Ranking minibinder variants against a putative gamma-glutamylcyclotransferase

The target was a putative gamma-glutamylcyclotransferase from bacteria.

Target sequence: MERLFVYGTLAPGRSNHYVLEDISGNWEAATLTAYMLDEGWGLEQGFPGIVPSDEGKEVRGSVFSSDHLSEYWSMIDEFEGSDYQRVLVQVRIESDEVIEAYVYALAT

Starting binder: GAAELARRFQDALRAARTEAGVRRAIADFNAARKAGPISAFTEEQKVDTIEVAREVMEENGIDNPELFQEVEDLFFRH

Folding the sequences together gives this model.
């Protein structure tokens, strides 16, 4: 069982969710703590992204849990591109349980 | 590939004169990228495309922050 936390358009009903639609699994609401960077790479109108940190703010999102994610990580990594890196973080689900999930964070 | 998809989208945006034209460009881009292999856009392709949308909307008096956010959301992923 692997998990992916999403905080943007990969979520159900959003514009890029089609990337994940063929992967069997379950969705649930979750939060993590991160810095949110709306401006991106020093460009005037950059892309938003996060940097996970205990010093950051609560970021609301969703966790996708699946036994099949290992088969798709290469495809999802390719979709996200080299500006982002997949890192393991702790997230809090609605039950208040803390679980581990991967997230795509801004690459350094 | 991704470069051709980005260029076609930018060309369609540059041809748009109205909010409806921008929405049509977005719809055509979505149809094209969903019909083929998953496309990985470079940072330059993303930034250039968003800049084209901003410029087109400003030049044609299209004051719609939500529509501009829709263009950004095509490349904002996670």
């Amino acid at each position: 069982m692997e998990r992916l936390f999403v905080y943007g358009t990969l979520a159900p009903g959003r514009s890029n969710h089609y990337v994940l639609e063929d992967i069997s699994g379950n969705w649930e609401a979750a939060t993590l703590t991160a810095y949110m960077l709306d401006e991106g790479w020093g460009l005037e109108q950059g892309f938003p992204g996060i940097v996970p940190s205990d010093e950051g703010k609560e970021v609301r999102g969703s966790v996708f849990s699946s036994d099949h994610l290992s088969e798709y990580w290469s495809m999802i990594d390719e979709f996200e591109g080299s500006d982002y890196q997949r890192v393991l973080v702790q997230v809090r689900i609605e039950s208040d349980e803390v679980i581990e999930a991967y997230v795509y964070a801004l690459a350094t | 590939g991704a470069a051709e998809l980005a260029r076609r989208f930018q060309d369609a945006l540059r041809a748009a004169r109205t909010e409806a034209g921008v929405r049509r460009a977005i719809a055509d881009f979505n149809a094209a990228r969903k019909a083929g292999p998953i496309s990985a856009f470079t940072e330059e392709q993303k930034v250039d495309t968003i800049e084209v949308a901003r410029e087109v909307m400003e030049e044609n008096g299209i004051d719609n922050p939500e529509l501009f956010q829709e263009v950004e959301d095509l490349f904002f992923r996670h």

Nothing was measured experimentally; all structures and outcomes here are computed predictions.

The first design changed binder Phe76 to Leu and Arg77 to Pro. Of the two, the starting sequence and this variant, the better predicted binder was the variant. Phe76 had rested against target Tyr7, Gly8 and Pro48, whereas leucine lay against Thr9, Trp41 and Pro48 and added a backbone hydrogen bond to Asn16. Proline gave up arginine's backbone bonds to target Thr9, but kept Phe79 and Glu80 and reached Tyr84. Its ring may have steadied the binder's tail, though neither mutation could be credited alone. This became the baseline.

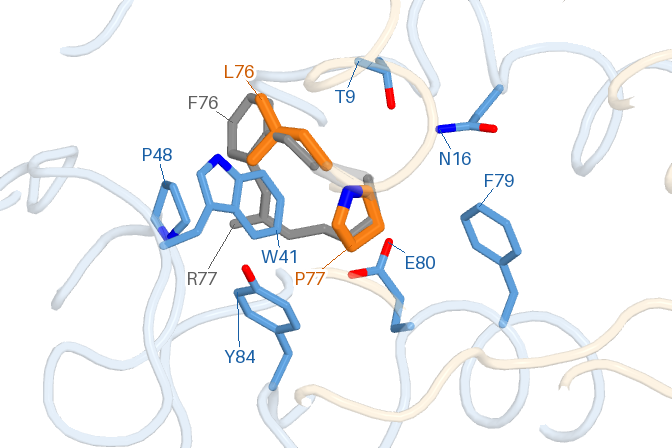
Phe76 to Leu and Arg77 to Pro, with old side chains gray, new ones orange and target residues, including Thr9, Trp41 and Phe79, blue. These views use one predicted model apiece and draw its polar contacts as dashes; the discussion ignores those that don't recur across predictions.

Binder Arg33 to Leu was predicted to be very detrimental to binding relative to the baseline. Arginine, on the second helix, had hydrogen bonded to target Asn16, while leucine only grazed Tyr18. A hydrocarbon side chain cannot replace that bond, which probably contributed to the loss.

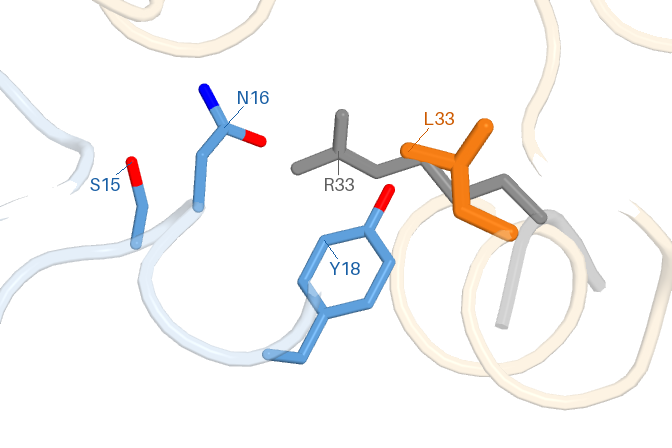
Arg33 to Leu beside target Ser15, Asn16 and Tyr18.

The computed effect of binder Lys46 to Leu with His78 to Thr was much weaker binding. Lys46 had lain against target Trp41 and Phe47. The terminal His78 had made backbone bonds to target Tyr7, Gly8 and Glu80, touched Tyr84 and hydrogen bonded to the Pro48 backbone. The variant could not be placed reliably, so the damage could not be traced to either mutation.

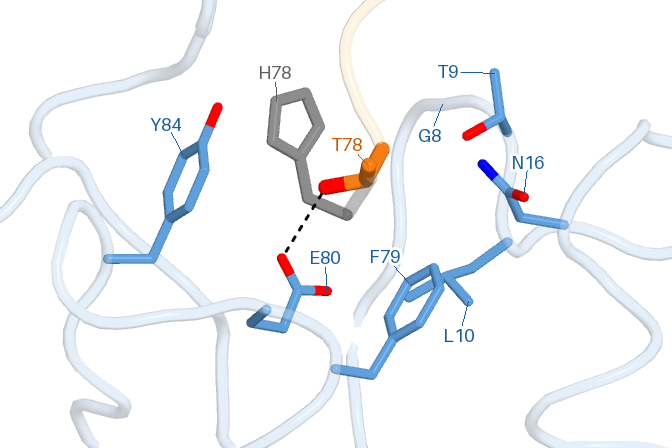
His78 to Thr near target Gly8, Thr9, Glu80 and Tyr84.

With Arg33 to Ala and Phe75 to Pro introduced into the binder, binding was expected to weaken greatly. The original residues had met target Asn16 and Trp41, respectively, and no dependable complex emerged without them. Alanine lacks arginine's polar reach, and proline may have distorted the end of the fourth helix.

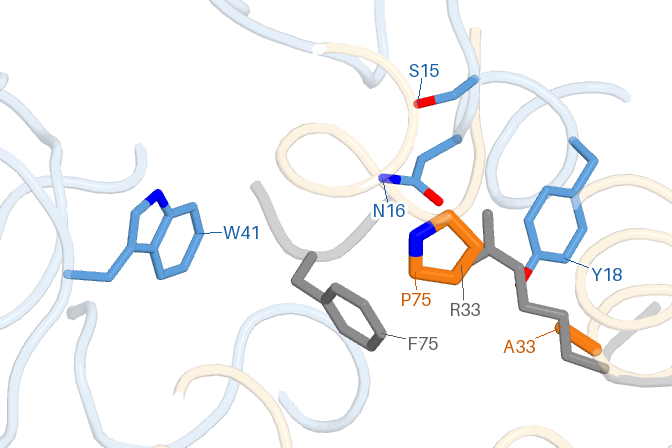
Arg33 to Ala and Phe75 to Pro, overlaid on the baseline pose near target Asn16, Tyr18 and Trp41.

Between the baseline and a binder carrying Glu43 to Lys, the prediction favored the baseline by far. Glu43, on the third helix, had touched target Phe47 and sat near the like-charged Asp83. Reversing the charge might have seemed helpful, but lysine kept the Phe47 contact without forming a salt bridge. Meanwhile, binder Ile38 lost target Tyr18 and Met75, suggesting a wider shift in the fit.

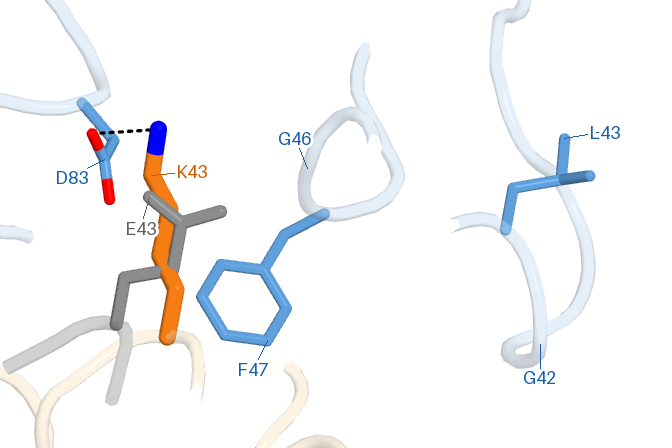
Glu43 to Lys near target Leu43, Phe47 and Asp83.

Binder Ile50 to Tyr with Pro77 to Asn was modelled as detrimental. Isoleucine had leaned on target Trp41, while tyrosine found no lasting partner. Asparagine hydrogen bonded to the backbone of target Phe79 but lacked proline's contact with Tyr84. Losing either aromatic neighbor could have outweighed the new bond.

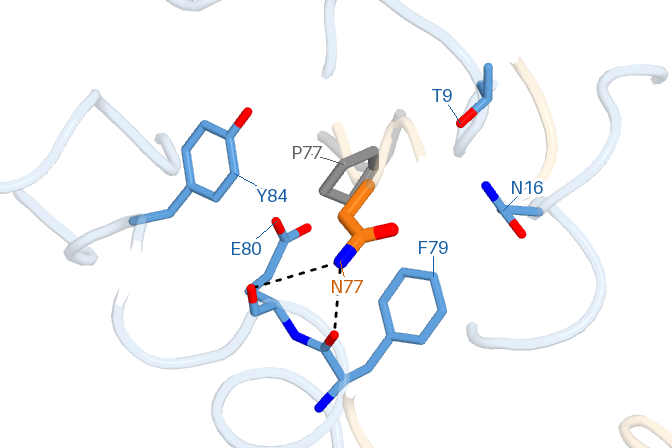
Pro77 to Asn beside target Phe79, Glu80 and Tyr84.

The predicted effect of binder Asp73 to Gln with Pro77 to Asp was far weaker binding. Asp73 had formed a salt bridge with target Arg14, and Pro77 had nestled against target Phe79, Glu80 and Tyr84. The variant's placement was too uncertain to read contacts from. Plausibly, it suffered from losing a favorable charge pair while bringing an acid toward target Glu80.

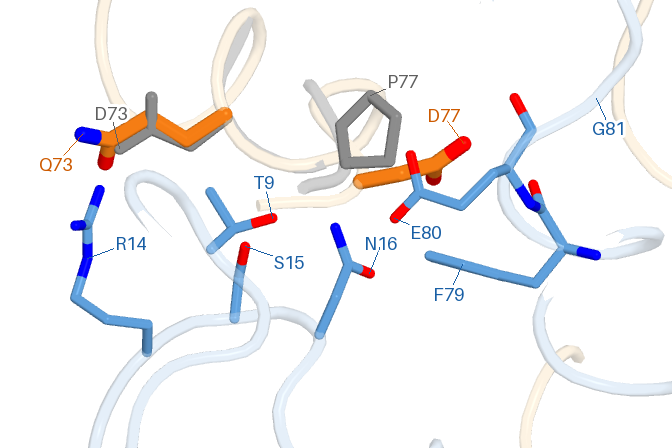
Asp73 to Gln and Pro77 to Asp, overlaid on the baseline pose near target Arg14, Phe79 and Glu80.

When Asp73 to Leu and Leu74 to Phe were introduced into the binder, modelled binding weakened. Both positions kept their backbone hydrogen bonds, but the salt bridge to target Arg14 disappeared and phenylalanine added no contact. The missing charge was a reasonable suspect, though it was not tested alone.

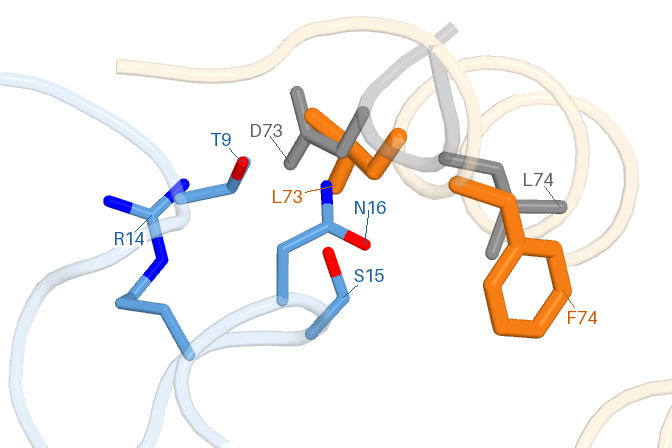
Asp73 to Leu and Leu74 to Phe beside target Thr9, Arg14, Ser15 and Asn16.

Of the baseline and the Phe75 to Glu variant, the better predicted binder was the baseline. Both side chains touched target Trp41, but a carboxylate probably suited its indole less well than an aromatic ring had. Binder Leu76 also lost its packing against target Thr9, and binder His78 its bond to the target's Pro48 backbone.

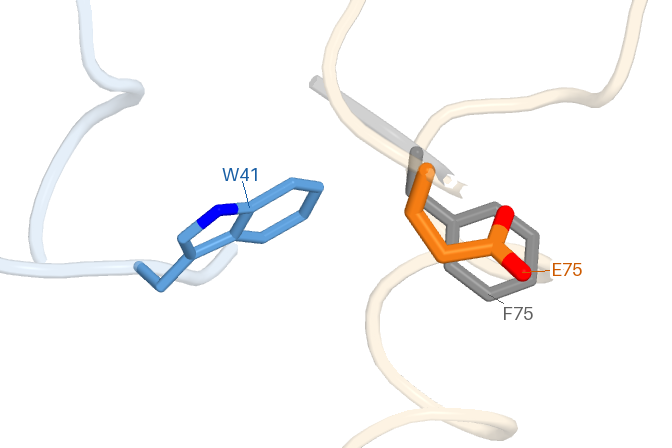
Phe75 to Glu beside target Trp41.

Binder Arg33 to Met with Lys46 to Phe was computed to be severely detrimental. The old residues had engaged target Asn16, Trp41 and Phe47, and the variant had no trustworthy bound arrangement. Methionine lacks arginine's hydrogen bond donors and phenylalanine is bulkier than lysine, but their effects could not be separated.

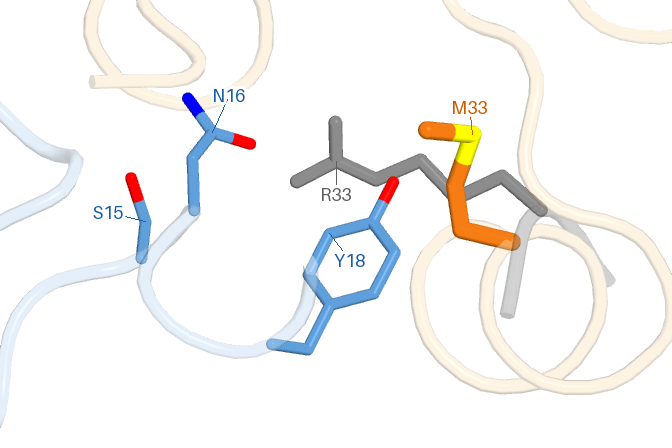
Arg33 to Met, overlaid on the baseline pose near target Ser15, Asn16 and Tyr18.

The expected effect of binder Phe75 to Ile was weaker binding. Isoleucine did not hold phenylalanine's contact with target Trp41, and backbone bonds from binder Leu74 to target Asn16 and from binder His78 to target Tyr7 were lost. Being hydrophobic was apparently insufficient here without the ring's reach or shape.

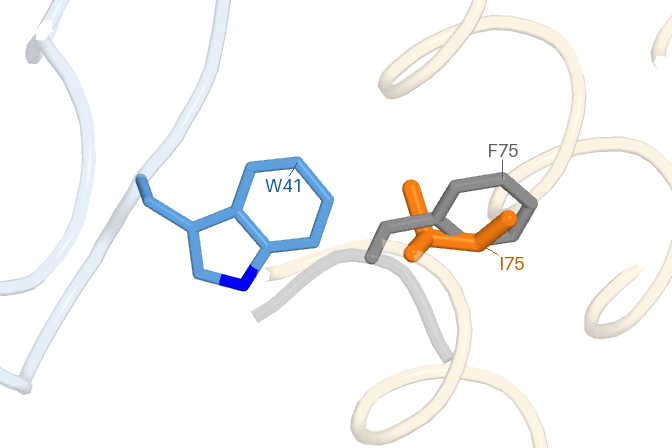
Phe75 to Ile beside target Trp41.

With Glu43 to Ile and Leu76 to Ile introduced into the binder, binding was predicted to improve. Ile43 removed the acid near target Asp83 and touched target Leu43 as well as Phe47. Given the lysine result, nonpolar packing seemed a better explanation than charge relief alone. Ile76 stopped leaning on target Thr9 but kept its backbone bonds and its contacts with Trp41 and Pro48, while binder His78 gained target Gly49. Either mutation could have driven the gain, and both entered the baseline.

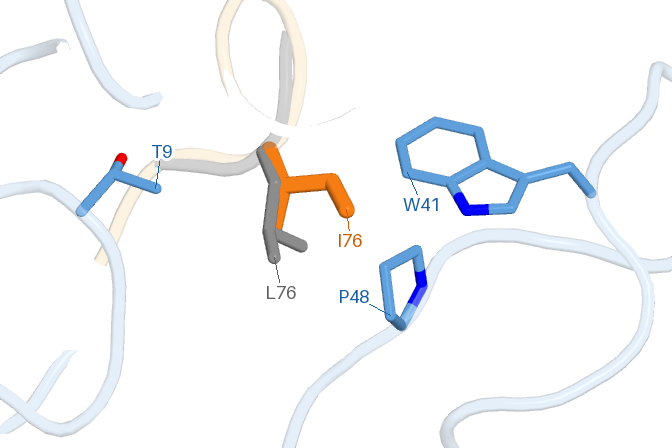
Leu76 to Ile near target Thr9, Trp41 and Pro48.

Between this baseline and a binder carrying Ser39 to Leu, the variant was the better predicted binder. Both versions of this loop residue only brushed target Phe79, so local contacts did not explain the result. Elsewhere, binder His78 gained a hydrogen bond to target Tyr84. Leu39 was carried forward.

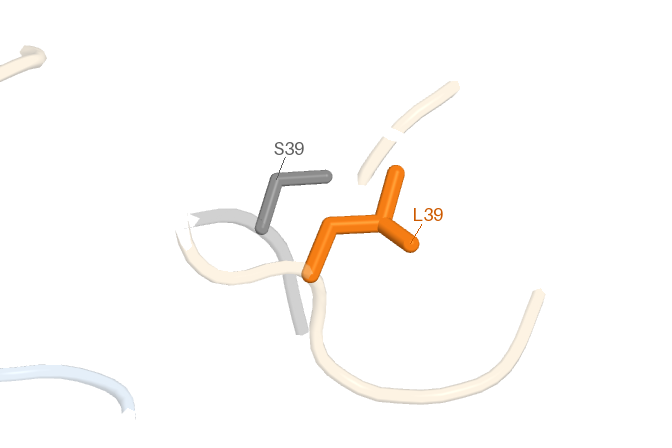
Ser39 to Leu, with no target residue near enough to draw.

Binder Arg7 to Ala was predicted to be about neutral for binding. Neither side chain, on the first helix, made lasting contact with the target, which fit that result. The baseline kept arginine.

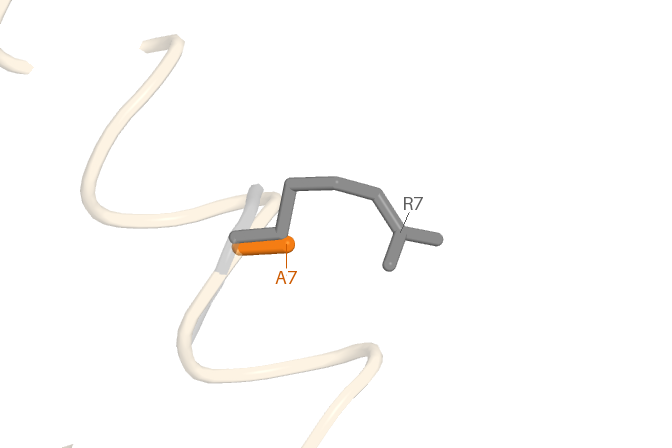
Arg7 to Ala, with no target residue near enough to draw.

The modelled effect of binder Arg33 to Val was weaker binding. In this baseline, arginine hydrogen bonded to target Asn16 and the Ser15 backbone while lying against Tyr18. Valine kept only the Tyr18 contact, again suggesting that arginine's polar tip mattered.

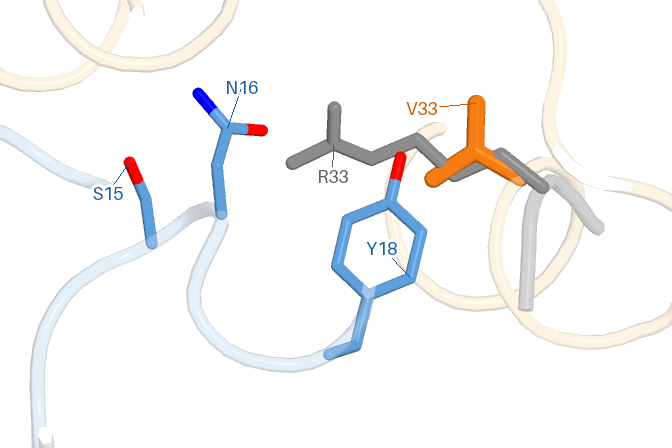
Arg33 to Val beside target Ser15, Asn16 and Tyr18.

When Pro77 to Lys was introduced into the binder, predicted binding weakened sharply. Lysine still touched target Phe79 and Glu80 and added hydrogen bonds to the Thr9 and Phe79 backbones, but lost Tyr84. Binder His78 gained a bond to target Glu80 while losing its Gly49 contact and Tyr84 hydrogen bond. Proline's shape and rigidity were probably worth more than the new bonds.

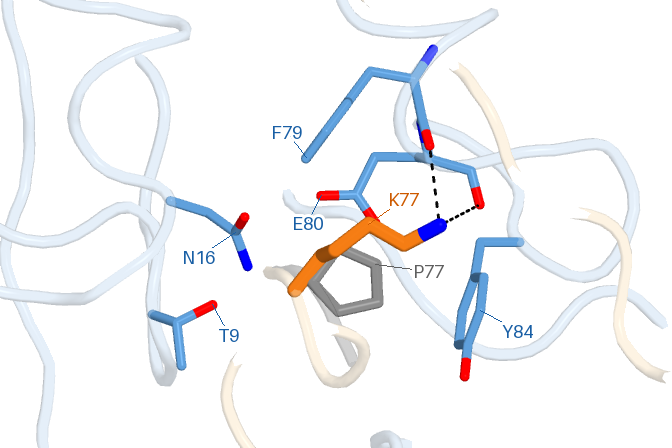
Pro77 to Lys near target Thr9, Phe79, Glu80 and Tyr84.

Of the baseline and a binder carrying Ile50 to Val and Glu72 to Phe, neither was predicted to bind better. Both positions kept target Trp41 and gained Phe47, and Phe72 also reached target Pro48. However, binder Ile76 lost target Trp41 and binder His78 its bond to target Tyr84, perhaps cancelling the added packing. The baseline stayed unchanged.

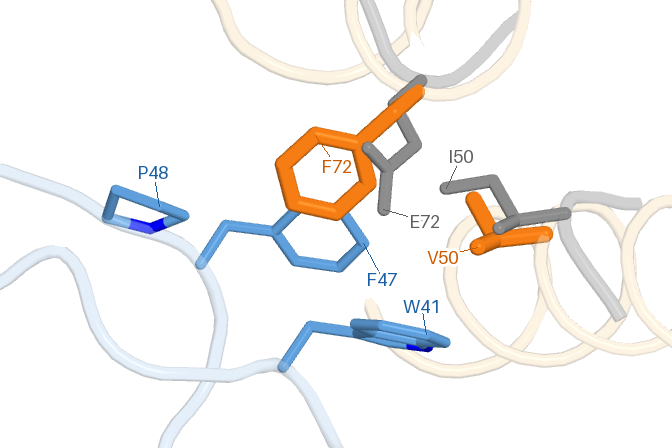
Ile50 to Val and Glu72 to Phe beside target Trp41, Phe47 and Pro48.

Binder Ile43 to Leu with Ile76 to Met was computed to be detrimental. Position 43 traded target Asp83 for Phe47, position 76 lost Phe47, and binder His78 lost target Gly49. Both replacements were hydrophobic, so isoleucine's branched shape may have mattered at one or both sites.

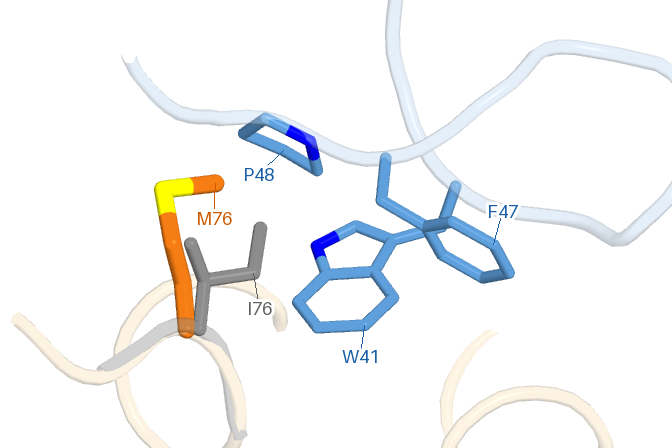
Ile76 to Met beside target Trp41, Phe47 and Pro48.

The predicted effect of binder Ile76 to Trp was weaker binding. Tryptophan kept target Trp41 and Pro48 but lost Phe47. Its neighbors rearranged too, with binder Pro77 exchanging target Tyr84 for Leu10 and binder His78 losing target Gly49. Despite new hydrogen bonds nearby, the large ring seemed to disturb the tail's fit.

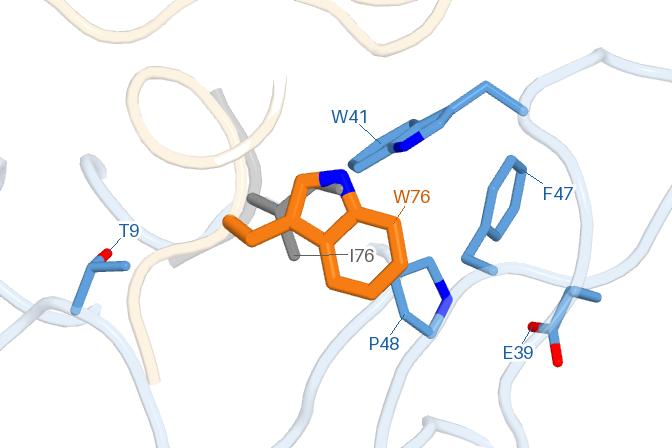
Ile76 to Trp near target Thr9, Trp41, Phe47 and Pro48.

The best design overall carried Ser39 to Leu, Glu43 to Ile, Phe76 to Ile and Arg77 to Pro. It ranked far above the start, with a confidently predicted interface.

Final binder: GAAELARRFQDALRAARTEAGVRRAIADFNAARKAGPILAFTIEQKVDTIEVAREVMEENGIDNPELFQEVEDLFIPH

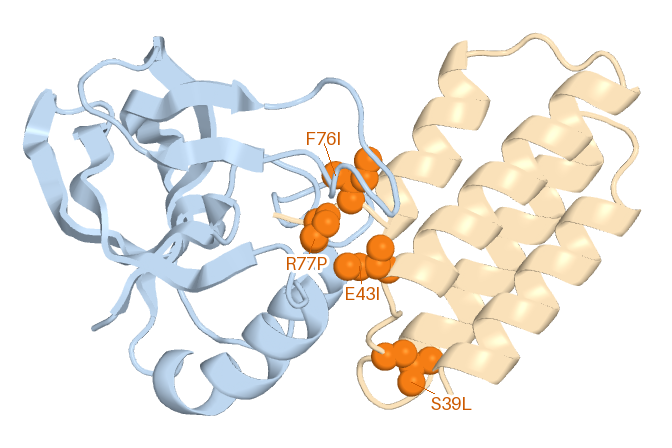
The final complex, with the target pale blue, the binder pale orange and side chains that differ from the start as orange spheres.

For this target, the predictions favored a closely fitted binder tail: compact, branched Ile76 against target Trp41, Phe47 and Pro48, Pro77 against target Phe79, Glu80 and Tyr84, and His78 bonded to the backbone of target Tyr7 and Gly8. They also favored two polar anchors, binder Arg33 at target Ser15 and Asn16 and, on evidence from paired mutations, binder Asp73 at target Arg14.

Around these, the preferred binder had nonpolar Ile38 against target Tyr18, Val19, Met75 and Phe79, with its own Ile43, Lys46, Val47 and Ile50 covering the target loop from Trp41 to Phe47. Binder Phe75 outperformed its replacements, and Leu39 helped for unclear reasons. The predictions argued against aliphatic residues at binder position 33, lysine at 43, loss of the acid at 73, tryptophan at 76 and replacement of Pro77, even when that brought extra hydrogen bonds.